Scientist: How does a small helical binder grip a site where hydrophobic strand side chains lie among exposed backbone groups and charged loops? The target is a DUF3168 domain-containing protein from Rhodoplanes.

Its sequence is: MANHPETIIGLALFDRLRTMPGVLPIAWPNVPFTPPDDQRYLRVYVLPGQPEGIDLSGRHIRRGGMLQVSVCWPAGAGITAPREVAGAIADRFALGTIIERGGLRIRISRPPRIAGELIEDVVVQVPITAHYDVLS

The starting 66-residue minibinder is: GPYDHLTPEEREREIAETKVEMGPLIAEYQAVEAANPDDDPEKNRQELRLAPKIQALLNKLLALLA

Backbone model:
């Protein structure tokens, strides 16, 4: 059975992140994950922009959304290194990047946004958002 | 798959209900992204709260459609 276009989009985005050189361990959605002992890892989510178009037909529907990645780091270890990791992810998903998979062309449609760090308890998170659309 | 036990009518209802639940969360995420400065801790906290909820519903929706 052929995968639904939204499944292909997720796989394409996740595979591009996974294959980044030197990539940290990744907490994939709906996969058990144990943070590494050094607490340096990524979390990732795909957020579709319009759920009404996700249906059985899969044809002639504009598809877009966001890839959200969080760089997770131990508190007290400074912010330079996690921000450098965030920058590398932003470069991986730079504006105009095209990812081809399963007959789809997925384009990063805006410059990735690196947000300010969030410090909660013993964890620092630096979120990155990359907007995408599907050209065909 | 995990929803093979549903009748066609039950499956259609679950799909519709999942979209109804998902839409407001996506809209909330988009509103938070648009309204707040990138360095605002509350913006980041809300986006990090909403992202896993939206992804879980997407996973459910795609499983219902499989």
């Amino acid at each position: 059975m052929a995968n639904h276009p939204e499944t292909i989009i997720g796989l394409a985005l996740f595979d591009r992140l996974r294959t980044m050189p030197g990539v940290l361990p990744i907490a994939w959605p709906n996969v058990p994950f144990t943070p590494p002992d050094d607490q340096r890892y990524l979390r990732v989510y795909v957020l579709p922009g319009q759920p009404e178009g996700i249906d059985l037909s899969g044809r002639h529907i504009r598809r877009g959304g966001m890839l959200q990645v969080s760089v997770c780091w131990p508190a007290g270890a400074g912010i330079t290194a996690p921000r450098e990791v965030a920058g590398a992810i932003a470069d991986r998903f730079a504006l105009g990047t095209i990812i081809e998979r399963g007959g789809l062309r997925i384009r990063i449609s805006r410059p990735p946004r690196i947000a300010g760090e969030l410090i909660e308890d013993v964890v620092v998170q630096v979120p990155i958002t990359a907007h995408y659309d599907v050209l065909s | 798959g995990p929803y093979d036990h549903l009748t066609p009518e039950e499956r259609e209802r679950e799909i519709a209900e999942t979209k109804v639940e998902m839409g407001p969360l996506i809209a909330e995420y988009q509103a938070v992204e648009a309204a707040n400065p990138d360095d605002d801790p509350e913006k980041n906290r809300q986006e990090l709260r909403l992202a896993p909820k939206i992804q879980a519903l997407l996973n459910k929706l795609l499983a219902l459609l499989a």

Colleague: The binder lays two helices and their connecting loop against that surface. All structures and effects here are model predictions, untested by experiment.

Scientist: Take P24A, I26V and D38Y. In helix 1, P24 has no stable contact and I26 rests on target P48, G49 and P51. Loop residue D38 pairs with target R113 and bonds backbone to backbone with G116. Is the mutant predicted to be affinity-enhancing, affinity-reducing or neutral?

Colleague: Affinity-enhancing, so all three substitutions carry forward. V26 loses target P48, and A24 and Y38 make no lasting contact, but binder D39 now engages target A115 and G116. That loop rearrangement may help, though no substitution is isolated.

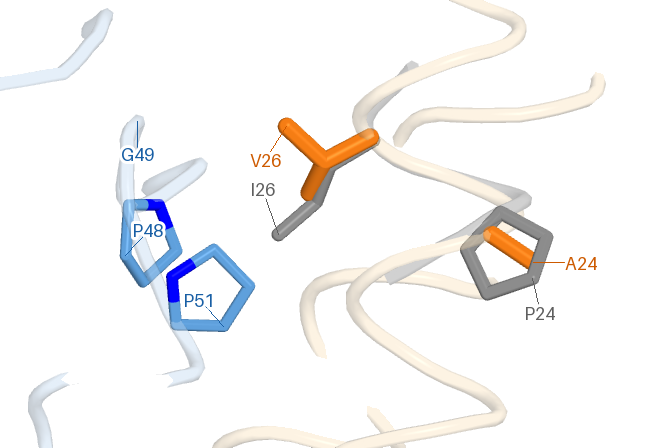
I26V and P24A with target P48, G49 and P51; old side chains are gray, new ones orange and target residues blue. In every panel, a dashed line is a polar contact in that particular model; the text follows the consensus of the predictions, so the two can differ.

Scientist: V20, in helix 1, has no regular target partner. Is predicted binding preserved, improved or reduced following V20A?

Colleague: Preserved. Alanine has no partner either, which probably explains the tolerance. V20 stays.

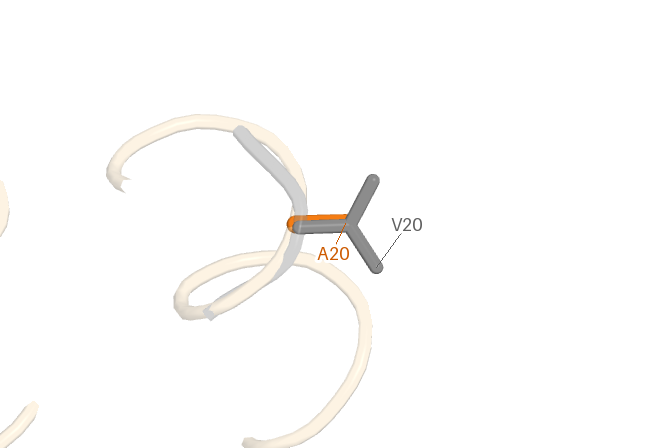
V20A, with no target residue near enough to draw.

Scientist: In helix 1, K19 hydrogen-bonds to the backbone of target E52 and I54, and M22 touches target P51. Is K19A with M22S a stronger or weaker binder than the best design so far?

Colleague: Much weaker, by prediction. Neither new residue holds a contact, presumably because both are too short to reach that target loop.

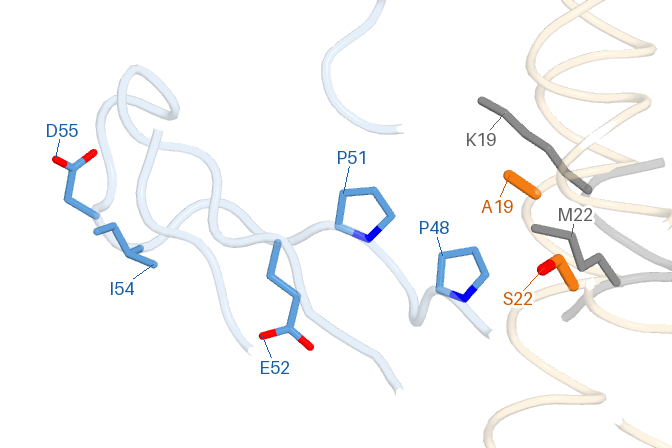
K19A and M22S with target P51, E52 and I54.

Scientist: In helix 2, R45 lies against target L118 and forms a salt bridge with E120, while L62 meets target H4 and E6. How would you classify R45V with L62A?

Colleague: As strongly affinity-reducing in the model. The binder cannot be placed reliably, so its new contacts are unknown. Losing the charge pair, the leucine's bulk or both could be responsible.

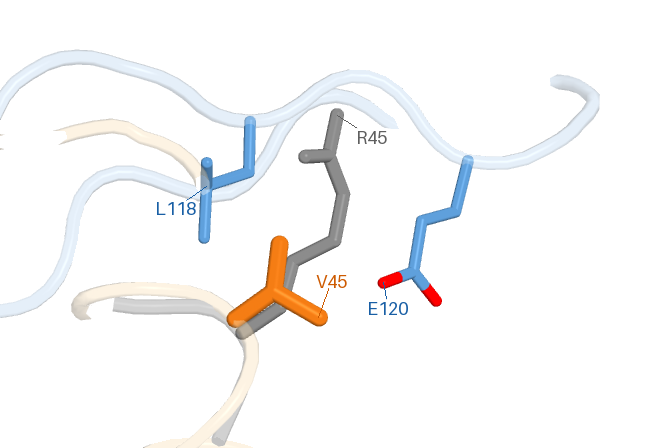
R45V with target L118 and E120.

Scientist: M22 touches target P51, and L65, ending helix 2, touches target D55 and L56. What happens to binding after M22L and L65A?

Colleague: It is predicted to fall. L22 adds target P48, and A65 meets target H4 and L56, but binder K19 loses its backbone hydrogen bonds. That indirect loss may outweigh the new packing.

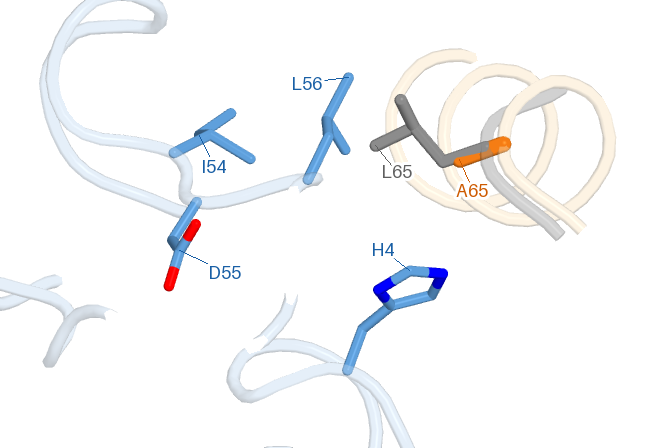
L65A with target H4, D55 and L56.

Scientist: Q30 in helix 1 bonds to the backbone of target G49, and L58 in helix 2 sits against target P48. Stronger or weaker with Q30R and L58F?

Colleague: Neither; predicted binding is about level, and the pair is not kept. F58 adds target E6 and I54, while R30 touches G49 without the hydrogen bond. Gain and loss may cancel.

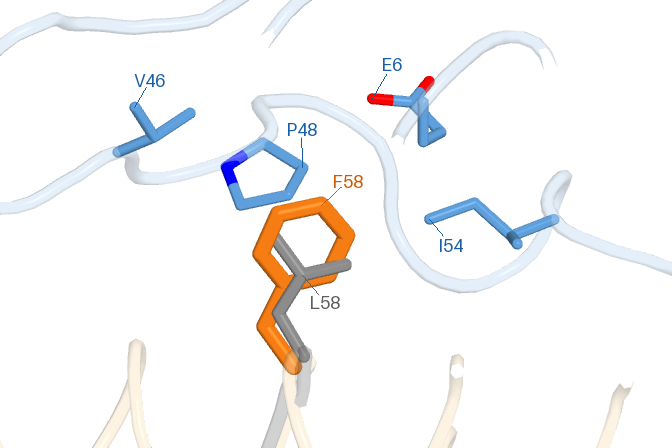
L58F with target E6, P48 and I54.

Scientist: K19 holds the target loop's backbone, E33 in helix 1 pairs with target R113, and L58 meets target P48. How do K19M, E33N and L58M together affect affinity?

Colleague: They sharply reduce computed affinity. M58 gains target E6 and I54, but M19 only touches target P51, and N33 grazes R113. Methionine cannot donate lysine's hydrogen bonds and asparagine has no charge, so lost polar interactions are a plausible cause.

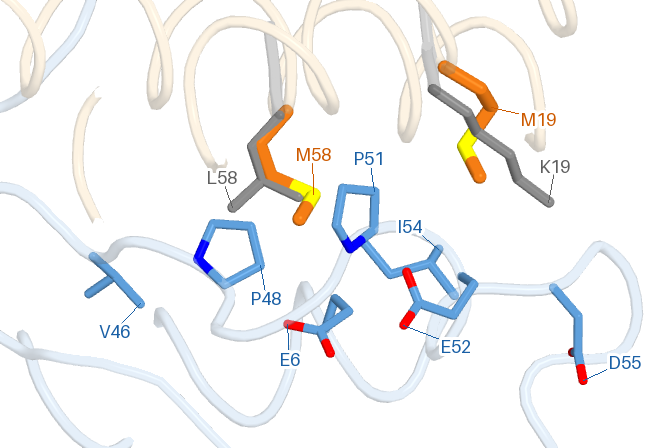
K19M and L58M with target E6, P48, P51, E52 and I54.

Scientist: Y29 in helix 1 covers target L47 and M66, while P41 in helix 2 just brushes target L118. Is binding preserved following Y29K and P41V?

Colleague: No, it is predicted to drop steeply. V41 contacts target L118, and K29 keeps tyrosine's partners while bonding to target Q68. Still, a charged, flexible chain probably covers this hydrophobic patch less well than a ring. Binder E33 also loses its salt bridge.

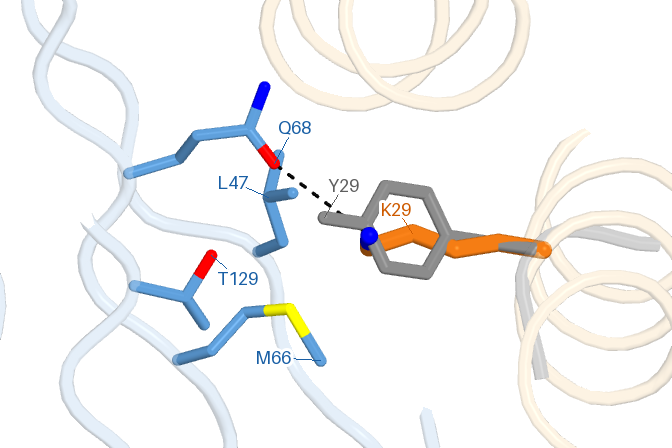
Y29K with target L47, M66 and Q68.

Scientist: Along helix 2, E47 pairs with target R113, P52 rests on target Y45, and L62 meets target H4 and E6. Stronger or weaker with E47F, P52F and L62A?

Colleague: Far weaker in the prediction. F47 trades the salt bridge for target M66 and Q68, F52 hardly reaches Y45, and A62 loses contact. Binder K19's backbone bonds go too, so the damage may have several sources.

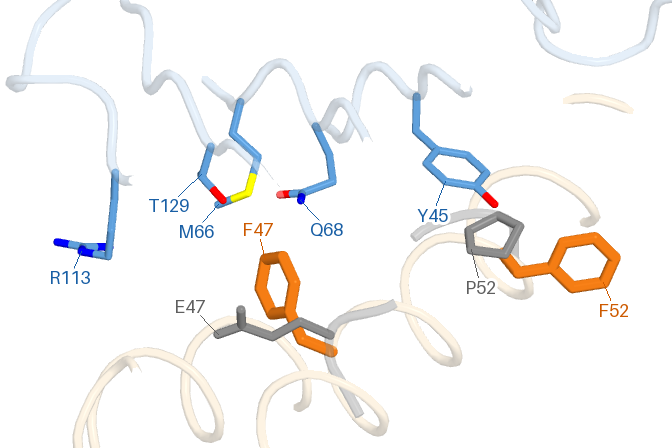
E47F and P52F with target Y45, M66, Q68 and R113.

Scientist: How would you classify Y29L with L62Q, replacing the ring over target L47 and M66 and the leucine beside target H4 and E6?

Colleague: As greatly reducing predicted affinity. No dependable bound arrangement emerges, so I can only infer that a smaller side chain at 29, a polar one at 62 or both weaken the packing.

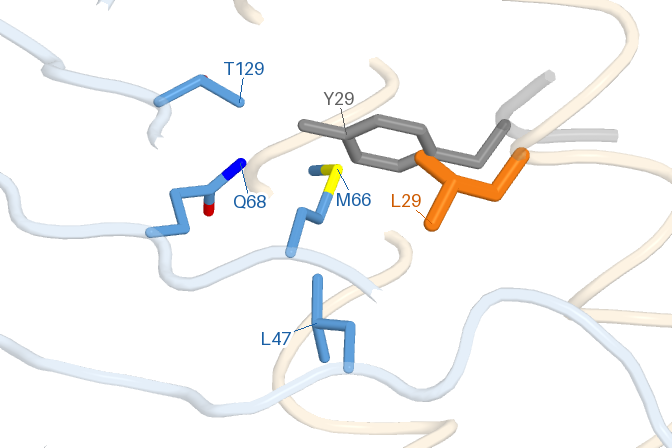
Y29L with target L47 and M66.

Scientist: Q30 hydrogen-bonds to target G49's backbone. Is binding preserved, improved or reduced following Q30K alone?

Colleague: Improved, the model says, making this the best design so far. K30 keeps the bond and also lies against G49, so its long chain and donor tip seem to suit this spot. Binder E33 meanwhile switches from target R113 to H131, and binder K43 no longer sits near R113, possibly easing repulsion.

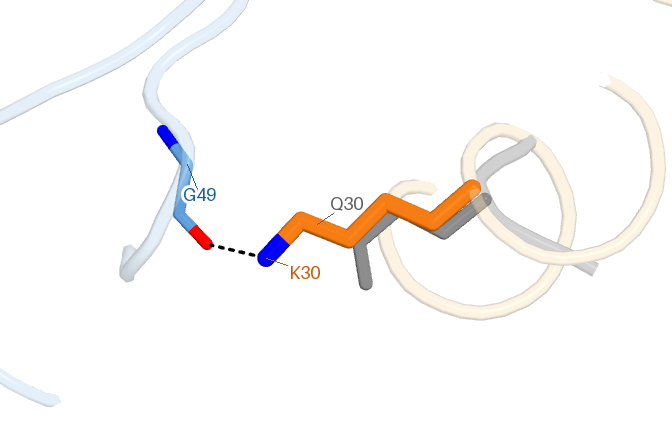
Q30K with target G49.

Scientist: V26 touches target G49 and P51, while Q46 in helix 2 has no stable contact. Stronger or weaker with V26I and Q46E?

Colleague: Predicted stronger, and both carry forward. The restored isoleucine regains target P48, and binder K19 exchanges its bond to target I54 for a salt bridge with D55. Fuller packing may help, although E46, despite making no steady contact, could contribute too.

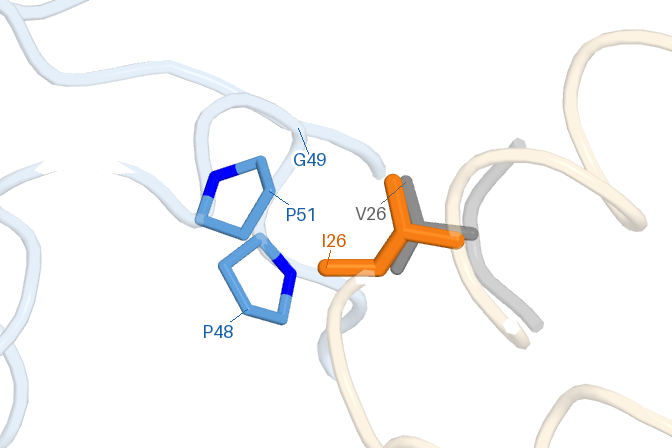
V26I with target P48, G49 and P51.

Scientist: In helix 2, L48 nestles among target Q68, L118 and P127, and L61 skims target I54. Do L48W and L61F enhance affinity, reduce it or leave it alone?

Colleague: They reduce modelled affinity greatly. W48 reaches target Y45, S70, L118 and Q125, hydrogen-bonding to the last, while F61 grazes target H4. Binder K19 loses its salt bridge and I26 loses target P51, suggesting that the added bulk shifts the binder.

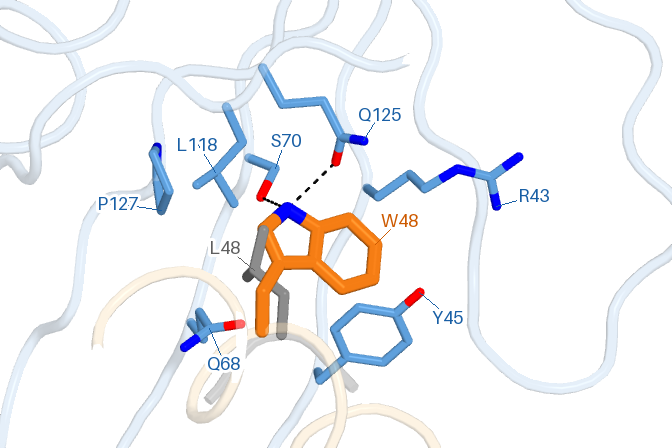
L48W with target Y45, S70, L118, Q125 and P127.

Scientist: Y29 lies over target L47 and M66. What becomes of binding following Y29F?

Colleague: It is predicted to be preserved, and Y29 stays. Phenylalanine covers the same residues, so the hydroxyl appears dispensable.

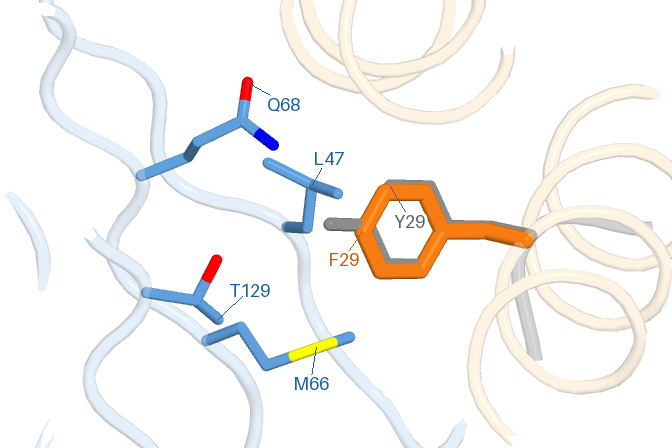
Y29F with target L47 and M66.

Scientist: E33 now bonds to target H131, and A51 in helix 2 sits against target Y45 and L47. Stronger or weaker with E33L and A51E?

Colleague: Much weaker by prediction, with no trustworthy placement to inspect. Glutamate may force bulk and charge into a snug hydrophobic spot, and leucine cannot make E33's hydrogen bond. Either could matter.

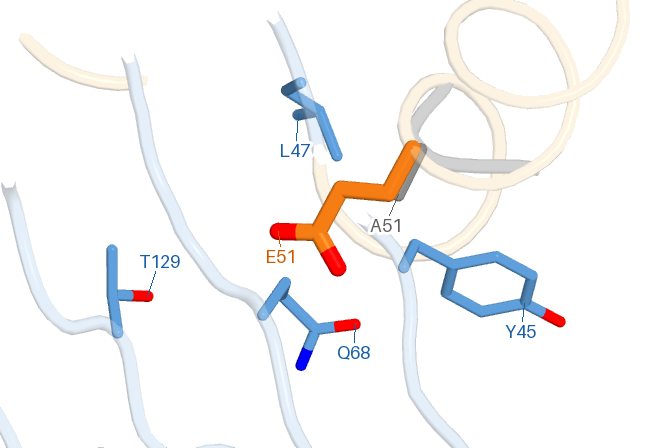
A51E, laid onto the earlier design's pose, with target Y45 and L47.

Scientist: Loop residue D39 touches target A115 and bonds to G116's backbone, while L61 brushes target I54. How would you classify D39E with L61Y?

Colleague: As strongly affinity-reducing in the model. E39 gains a salt bridge with target R113 but gives up the backbone bond, and Y61 scarcely meets target H4. Binder K19 and M22 also lose target D55 and I54. The new pairing apparently cannot compensate.

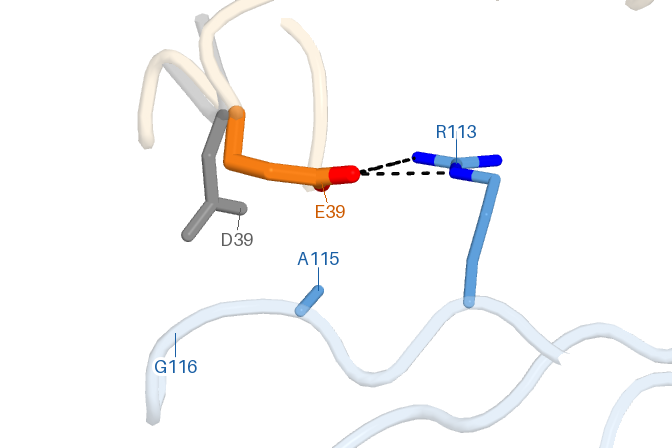
D39E with target R113, A115 and G116.

Scientist: Is binding preserved, improved or reduced when Y29M replaces the tyrosine on target L47 and M66?

Colleague: Predicted binding is greatly reduced. M29 keeps target M66 but loses L47. Since phenylalanine is tolerated, while the lysine and leucine mutants fare badly alongside other substitutions, this patch seems to want a broad aromatic face.

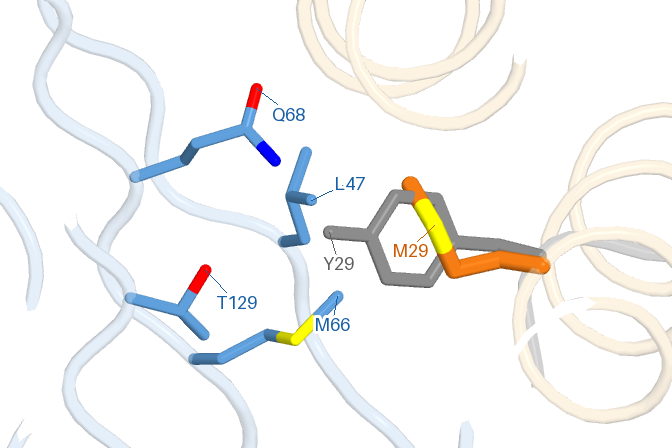
Y29M with target L47 and M66.

Scientist: Which design comes out best overall?

Colleague: The one carrying P24A, Q30K, D38Y and Q46E, with I26 restored. Its predicted binding is far better than the starting design's, and its interface is modelled with confidence.

Its sequence is: GPYDHLTPEEREREIAETKVEMGALIAEYKAVEAANPYDDPEKNREELRLAPKIQALLNKLLALLA

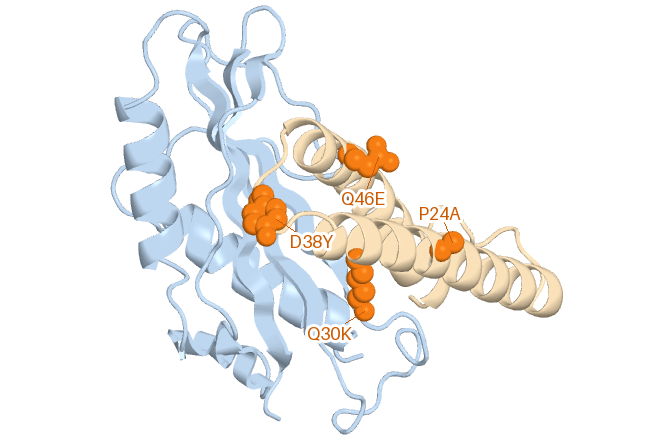
The final complex, with the target pale blue, the binder pale orange and side chains that differ from the start as orange spheres.

Scientist: What does this target want from a binder?

Colleague: The predictions favor an aromatic ring at binder position 29 over target L47 and M66, and lysine at 30 against target G49. Single substitutions support both.

The rest is inferred from combined changes. The favored polar residues are K19 reaching the target loop around D55, E33 beside target H131, D39 at target G116's backbone, and R45 and E47 opposite target E120 and R113. For packing, the predictions favor M22 and I26 along the target's P48 to I54 stretch, compact A51 and P52 against target Y45, L48 by target L118, and L62 by target H4 and E6.

They argue against shortening K19 or L62, putting charge at 51, or adding large rings at 48, 52 or 61. A side chain that gains contacts locally can come with losses across the interface.